# Editing a nanobody against a staphylococcal transcription regulator

The target is a transcription regulator from Staphylococcus, possibly just one domain of it. The site combines a patch of strands with an adjoining loop.

Target sequence: MCKAEINGIMNEYNVYQSKVIVAESYLIDHNKVEIGKIYKLNDGSEQFFKVERLKGVFAWGFRINSAEPEEGLPLALLKI

Starting nanobody: EVQLVESGGGLVQAGGSLRLSCVASGIDKGLILLAWYRQPPGNERDWVATIDDDEKFYADSVKGRFTVSRDNAKNTLYLQMNSLEPEDTATYYCWDRTRRIWGQGTLVTVSS

Backbone model:
């Protein structure tokens, strides 16, 4: 996954908020995030995100109410 | 190659019901991540419902009136639409997220 994709996926957040959320994701116990599970997002969007895989402090998957491609979201965005 | 074909659309009076089907052909594996979208005349395509395994998710505008379901043995996705309103008038599309393919659509017209 390239730098441009990460920035494009997170274009719903300003740069500062994105960095805070990524930093917060390092505090998440990765064992509490289940592959294949659908989580509500903690970003005010009222969307749901299906986790397909974990990569560092990012969950890779897709929003189930959008036809957009797979994206990476910081773990702190998932309501665990 | 996988193709999705919607059917069951038509003209119905407000308060009525319709059942849409989306049949997948050319599938060598089951349907997993399926959704219904709709495009009202002159508008953008809107999400209606998603089914993932046994979990079902609905847009607020259709919750309680529409039910998504599937039959994996028949490679078919269903949308049961009850208590139809004129605002439900749209072309309804089936979406397979895994394969990123759309059906060609089926028109639903709800008259008052």
């Amino acid at each position: 996954m390239c730098k441009a994709e990460i920035n494009g996926i997170m274009n719903e957040y300003n740069v500062y908020q994105s960095k805070v959320i990524v930093a917060e994701s390092y505090l998440i116990d990765h064992n509490k995030v289940e592959i294949g599970k659908i989580y509500k997002l903690n970003d005010g969007s009222e969307q749901f995100f299906k986790v397909e895989r974990l990569k560092g402090v990012f969950a890779w998957g897709f929003r189930i109410n959008s036809a957009e491609p797979e994206e990476g979201l910081p773990l702190a965005l998932l309501k665990i | 190659e996988v193709q999705l074909v919607e059917s069951g659309g038509g003209l119905v009076q407000a308060g009525g019901s319709l059942r849409l089907s989306c049949v997948a052909s050319g599938i060598d594996k089951g349907l997993i991540l399926l959704a219904w979208y709709r495009q009202p005349p002159g508008n953008e395509r809107d999400w209606v419902a998603t089914i993932d395994d046994d979990e079902k998710f609905y847009a607020d505008s259709v919750k309680g009136r529409f039910t998504v379901s599937r039959d994996n043995a028949k490679n078919t996705l269903y949308l049961q639409m009850n208590s139809l309103e004129p605002e439900d008038t749209a072309t309804y599309y089936c979406w397979d997220r895994t394969r990123r393919i759309w059906g060609q659509g089926t028109l639903v017209t709800v008259s008052s």

Numbering runs sequentially along each chain, not by an antibody scheme. The target's strands contribute Ile38, Phe48, Lys50, Phe62 and Arg63, and its loop spans Ile64 to Glu70. Every structure and outcome here is computed, not measured.

Each mutant is built on the current lead, the best design so far, and compared with it. Edits are always in the binder.

## Asp28 to Thr and Lys29 to Asp

What happens to predicted binding in this mutant? It likely stays put. Neither CDR1 position holds a steady contact with the target, before or after, which may be why their charges can change. The starting design remains the lead.

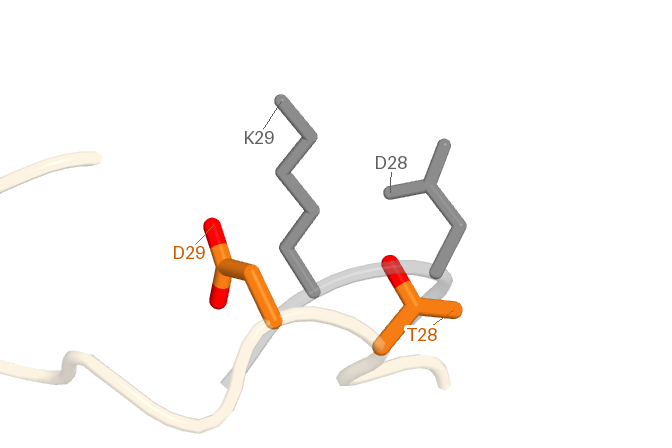
Asp28 to Thr and Lys29 to Asp, with old side chains gray and new ones orange; target residues, blue elsewhere, are too distant to draw. These views use one predicted model apiece and draw its polar contacts as dashes; the text follows the consensus of the predictions, so the two can differ.

## Phe57 to Leu and Arg100 to Ser

Should this mutant bind less or more avidly than the current lead? Less avidly, by prediction, and its placement is uncertain. Phe57 in CDR2 rests on the target's Ile38, Phe48 and Ile64, and Arg100 in CDR3 on its Pro69. Both replacements are smaller, so either could leave a gap.

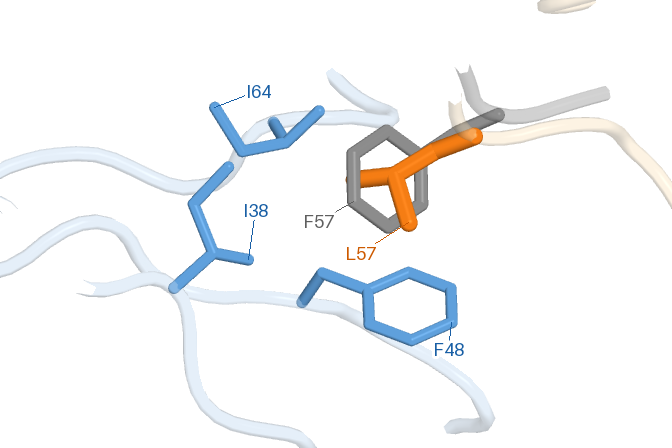
Phe57 to Leu beside target Ile38, Phe48 and Ile64.

## Leu33 to Arg and Arg97 to Trp

Is this mutant predicted to be the better binder? No, far worse, with no reliable docking. Leu33 in CDR1 only grazes target Lys50, which an arginine might repel. Arg97 in CDR3 lies against target Phe62 and Ala67 and hydrogen-bonds to the backbone of Ser66, Ala67 and Glu68. Tryptophan could hardly reproduce that network, though either edit may contribute.

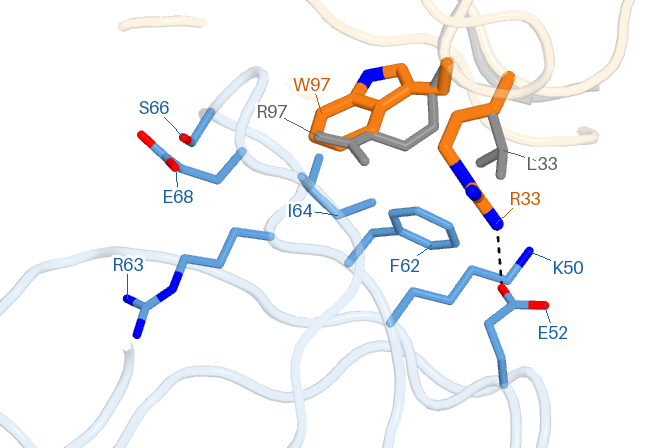
Leu33 to Arg and Arg97 to Trp near target Lys50, Phe62, Ser66 and Glu68.

## Thr98 to Lys

What does this CDR3 edit do to predicted binding? It likely goes up. Neither side chain touches the target steadily, so contacts do not explain the gain. Long-range attraction to target Glu52 is one possibility. The current lead now carries Lys98.

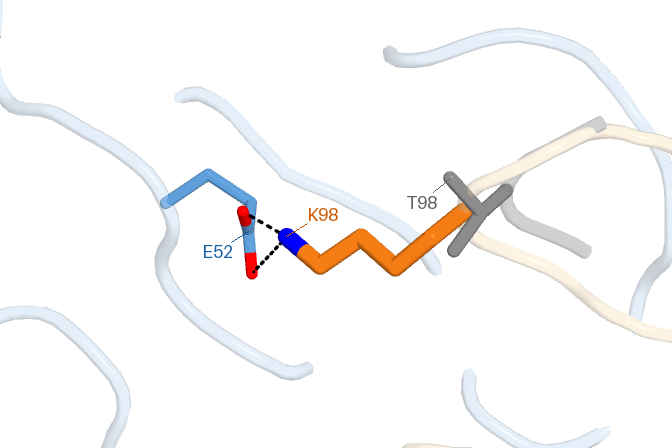
Thr98 to Lys near target Glu52.

## Asp53 to Gly and Arg100 to Phe

Would you expect tighter or looser binding from this pair? Looser, the prediction says. Position 53 in CDR2 stays clear of the target, and Phe100 meets target Pro69 as arginine does. The contacts offer no clear cause, and neither edit is kept.

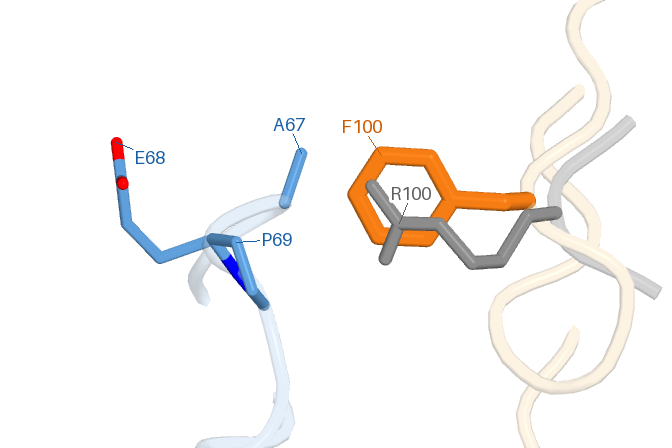
Arg100 to Phe beside target Ala67, Glu68 and Pro69.

## Ile32 to Gly and Asp53 to Gly

Does this mutant beat the current lead? Yes, it is predicted to bind better. Neither position has a steady target contact before or after, and Arg97 even stops resting on target Ala67. Glycines may let CDR1 and CDR2 settle differently, but neither can take the credit alone. Both are carried forward.

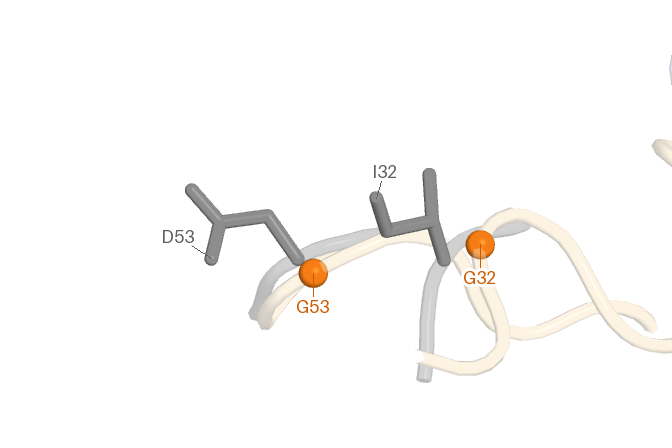
Ile32 to Gly and Asp53 to Gly, with no target residue in drawing range.

## Thr50 to Glu

How does predicted binding respond to this CDR2 edit? It falls sharply, and no convincing complex forms. Thr50 touches target Ile64 and hydrogen-bonds to its backbone. Glutamate probably forces a longer, charged side chain into a spot suited to a small, neutral one.

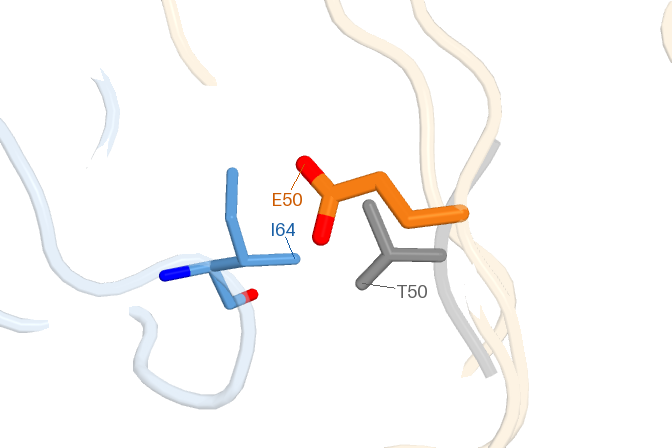
Thr50 to Glu beside target Ile64.

## Arg100 to Phe

Alone, does this edit make binding less or more avid? Neither: predicted binding is about equal. In the current lead, Arg100 touches target Pro69 and hydrogen-bonds to the backbone of Ala67. Phenylalanine gives up that bond but lies against both Glu68 and Pro69, apparently an even trade. Arginine stays.

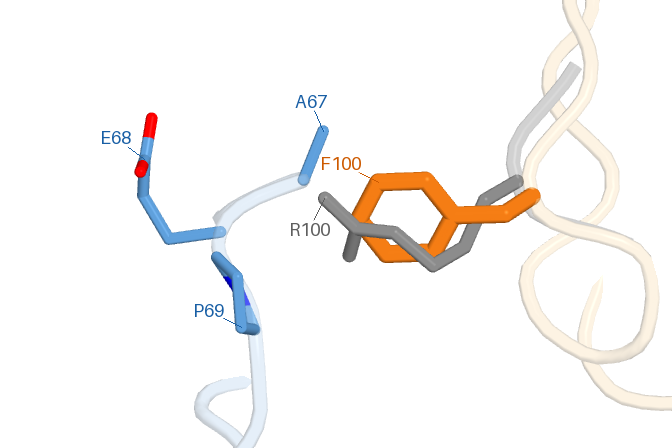
Arg100 to Phe along target Ala67, Glu68 and Pro69.

## Leu33 to Pro and Asp52 to Gly

Is this mutant predicted to improve on the current lead? No, it is far worse and cannot be placed with confidence. In the lead, Leu33 now rests on target Phe62 and Ile64, while Asp52 in CDR2 touches target Ile38 and forms a salt bridge with Lys50. Glycine cannot make that bridge, and proline may distort the binder's backbone.

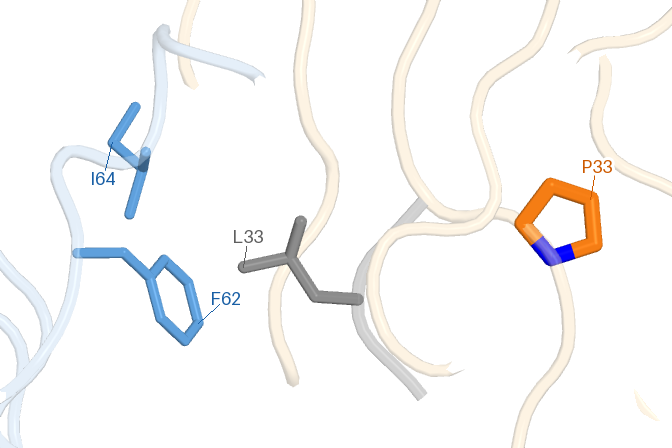
Leu33 to Pro near target Phe62 and Ile64, with the mutant overlaid on the earlier design's pose.

## Leu34 to Met

What becomes of predicted binding after this CDR1 edit? It barely moves. One hydrophobic side chain replaces another, and neither engages the target steadily. The lead keeps leucine.

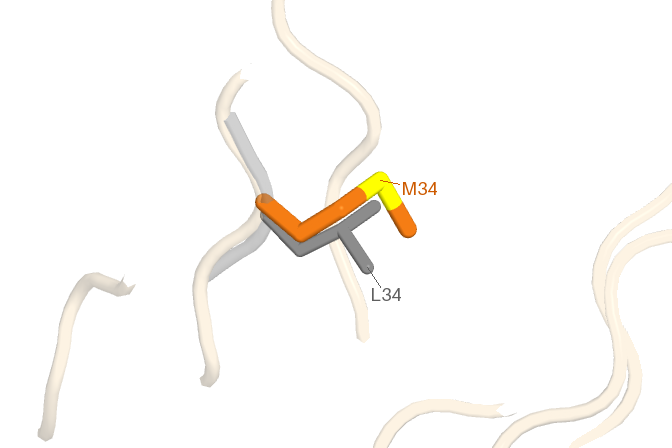
Leu34 to Met, with no target residue near enough to show.

## Asp52 to Gly and Phe57 to Lys

Should this mutant hold the target less or more avidly? Far less avidly, by prediction, with no dependable binding geometry. It removes the partner of target Lys50 and puts a positive charge where a ring covers target Ile38, Phe48 and Ile64. Either change could be costly.

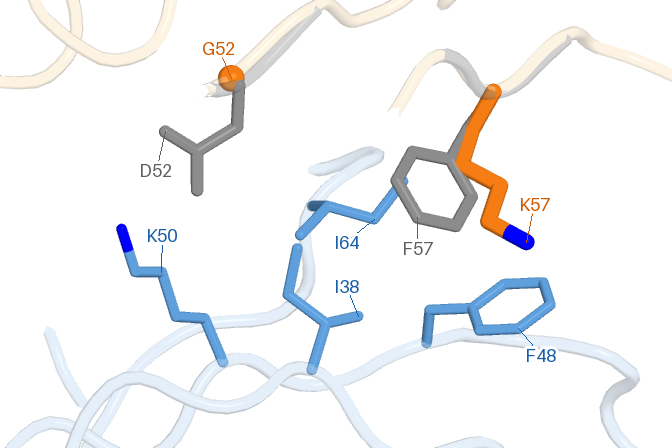
Asp52 to Gly and Phe57 to Lys near target Ile38, Phe48, Lys50 and Ile64, overlaid on the earlier design's pose.

## Asp52 to Val

Is the valine mutant predicted to be the better binder? No, much worse. Valine still reaches target Ile38 and lies against Lys50, but the salt bridge is gone. This single edit suggests that the charge pairing matters more than filling the space, which also fits both Gly52 mutants.

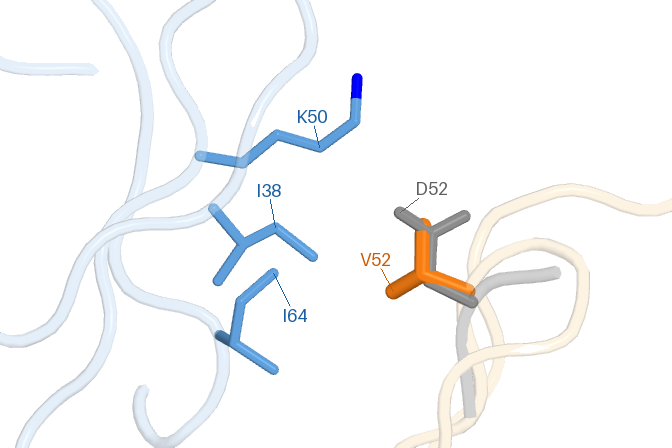
Asp52 to Val beside target Ile38, Lys50 and Ile64.

## Leu33 to Thr and Arg100 to Phe

Where does predicted binding go with this pair? It goes up. Thr33 keeps leucine's contact with target Phe62 but lets go of Ile64. Phe100 again trades the backbone bond to target Ala67 for contact with Glu68, while staying on Pro69. Phe100 alone makes little difference on this same lead, so the gain probably comes from the smaller Thr33 or from the combination. Both join the current lead.

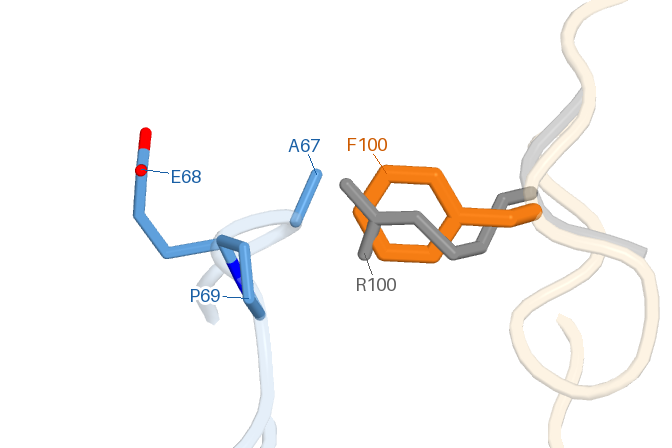
Arg100 to Phe next to target Ala67, Glu68 and Pro69.

## Arg97 to Glu

Does this charge reversal weaken or strengthen binding? It is predicted to weaken it greatly, leaving the docking uncertain. Arg97 lies on target Phe62 and Ala67 and hydrogen-bonds to the backbone of Ser66 and Glu68. Glutamate cannot donate such bonds, and the loop's Glu68 and Glu70 may repel it.

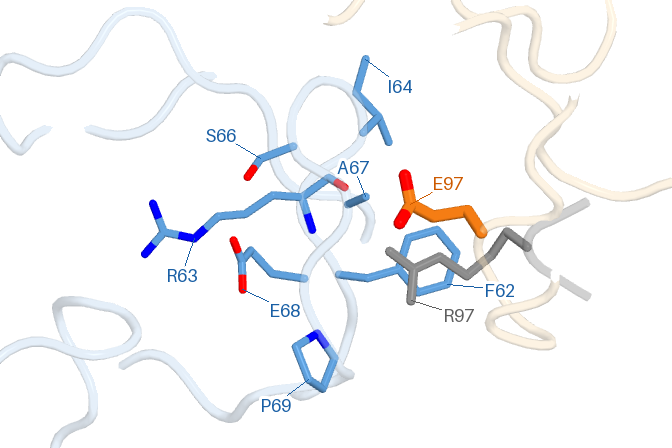
Arg97 to Glu near target Phe62, Ser66, Ala67, Glu68 and Glu70.

## Thr50 to Pro and Phe57 to Tyr

Is this mutant predicted to outdo the current lead? No, it is worse. Tyr57 preserves the contacts with target Ile38, Phe48 and Ile64. Pro50 touches target Ile64 and Asn65 but loses the backbone hydrogen bond. That loss is a plausible cause, although tyrosine's added hydroxyl may also cost something.

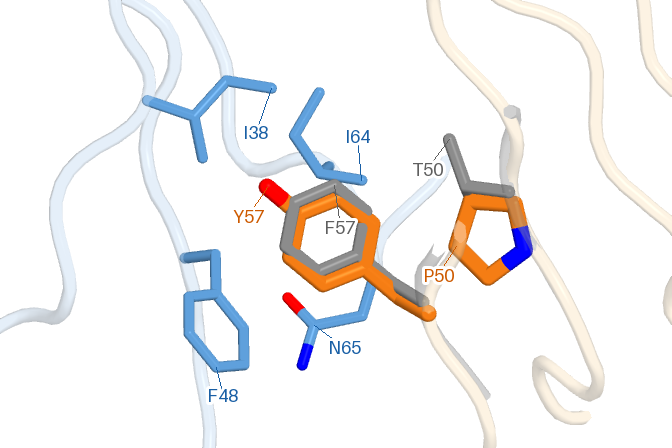
Thr50 to Pro and Phe57 to Tyr beside target Ile38, Phe48, Ile64 and Asn65.

## Phe57 to Met and Arg97 to Leu

What happens to predicted binding with these edits? It drops steeply, and the model finds no trustworthy arrangement. Methionine lacks the flat ring that covers target Ile38, Phe48 and Ile64. Leucine's side chain cannot hydrogen-bond to the target loop as Arg97 does. The two effects cannot be separated.

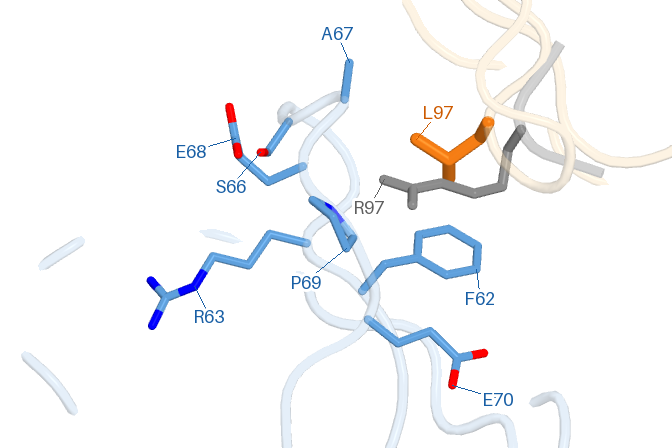
Arg97 to Leu near target Phe62, Ser66, Ala67 and Glu68, overlaid on the earlier design's pose.

## Phe57 to Val and Phe100 to Tyr

Would this mutant bind less or more avidly? Far less avidly, by prediction, and where it sits is unclear. Valine is probably too short to span target Ile38, Phe48 and Ile64. Tyrosine retains a ring for target Glu68 and Pro69, so it seems the milder edit, though it is not tested alone.

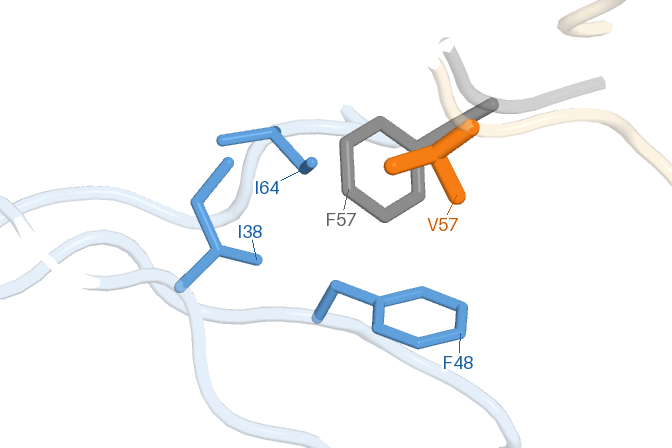
Phe57 to Val beside target Ile38, Phe48 and Ile64.

## Leu34 to Met, beside Thr33

Is methionine predicted to be better with its new neighbor? No, comparable. Position 34 still makes no steady target contact with either side chain, and leucine stays.

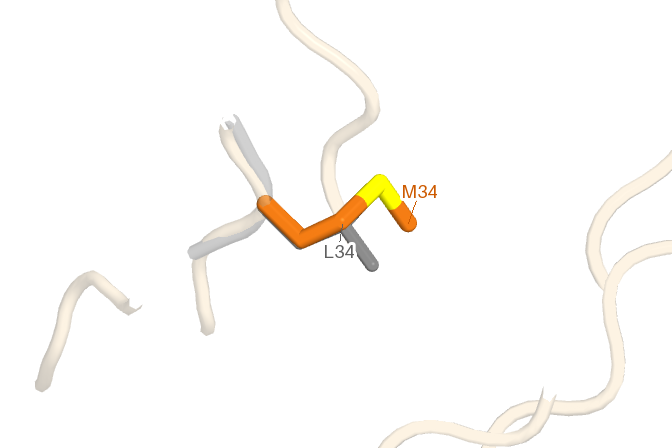
Leu34 to Met, with the target out of drawing range.

## What this target wants

The best design carries Ile32 to Gly, Leu33 to Thr, Asp53 to Gly, Thr98 to Lys and Arg100 to Phe. It is predicted to bind far better than the start, with moderate confidence in the modelled interface.

Final nanobody: EVQLVESGGGLVQAGGSLRLSCVASGIDKGLGTLAWYRQPPGNERDWVATIDGDEKFYADSVKGRFTVSRDNAKNTLYLQMNSLEPEDTATYYCWDRKRFIWGQGTLVTVSS

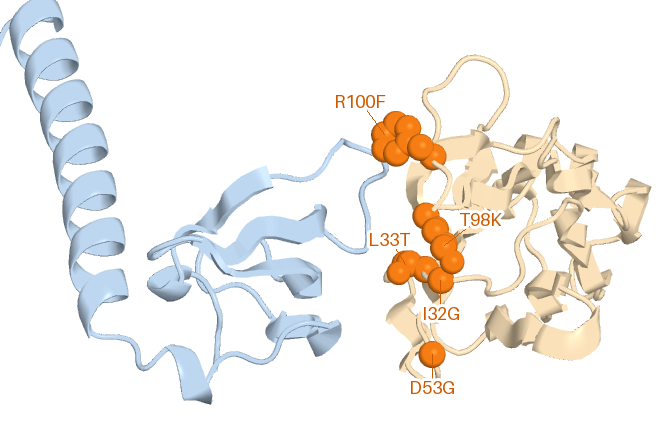
The final complex, with the target pale blue, the binder pale orange and side chains that differ from the start as orange spheres.

The predictions favor keeping the binder's central contacts. Asp52 supplies a negative charge for target Lys50, Thr50 a small hydrogen-bonding side chain for Ile64, and Arg97 a long donor for the loop backbone. Phe57 covers the hydrophobic patch of target Ile38, Phe48 and Ile64; every mutant replacing it fares worse, though always alongside another edit. The binder's framework also holds the loop, with Tyr37 bonding to its backbone, Trp47 on Asn65 and Trp102 on Ala67, joined there by CDR3's Trp95. These are never edited.

The predicted gains come from around this core: glycines at binder positions 32 and 53 together, lysine at 98, and threonine at 33 against target Phe62 paired with phenylalanine at 100 against Glu68 and Pro69. The predictions argue against glutamate at binder positions 50 or 97, against removing the charge at 52 and, less directly, against losing the ring at 57.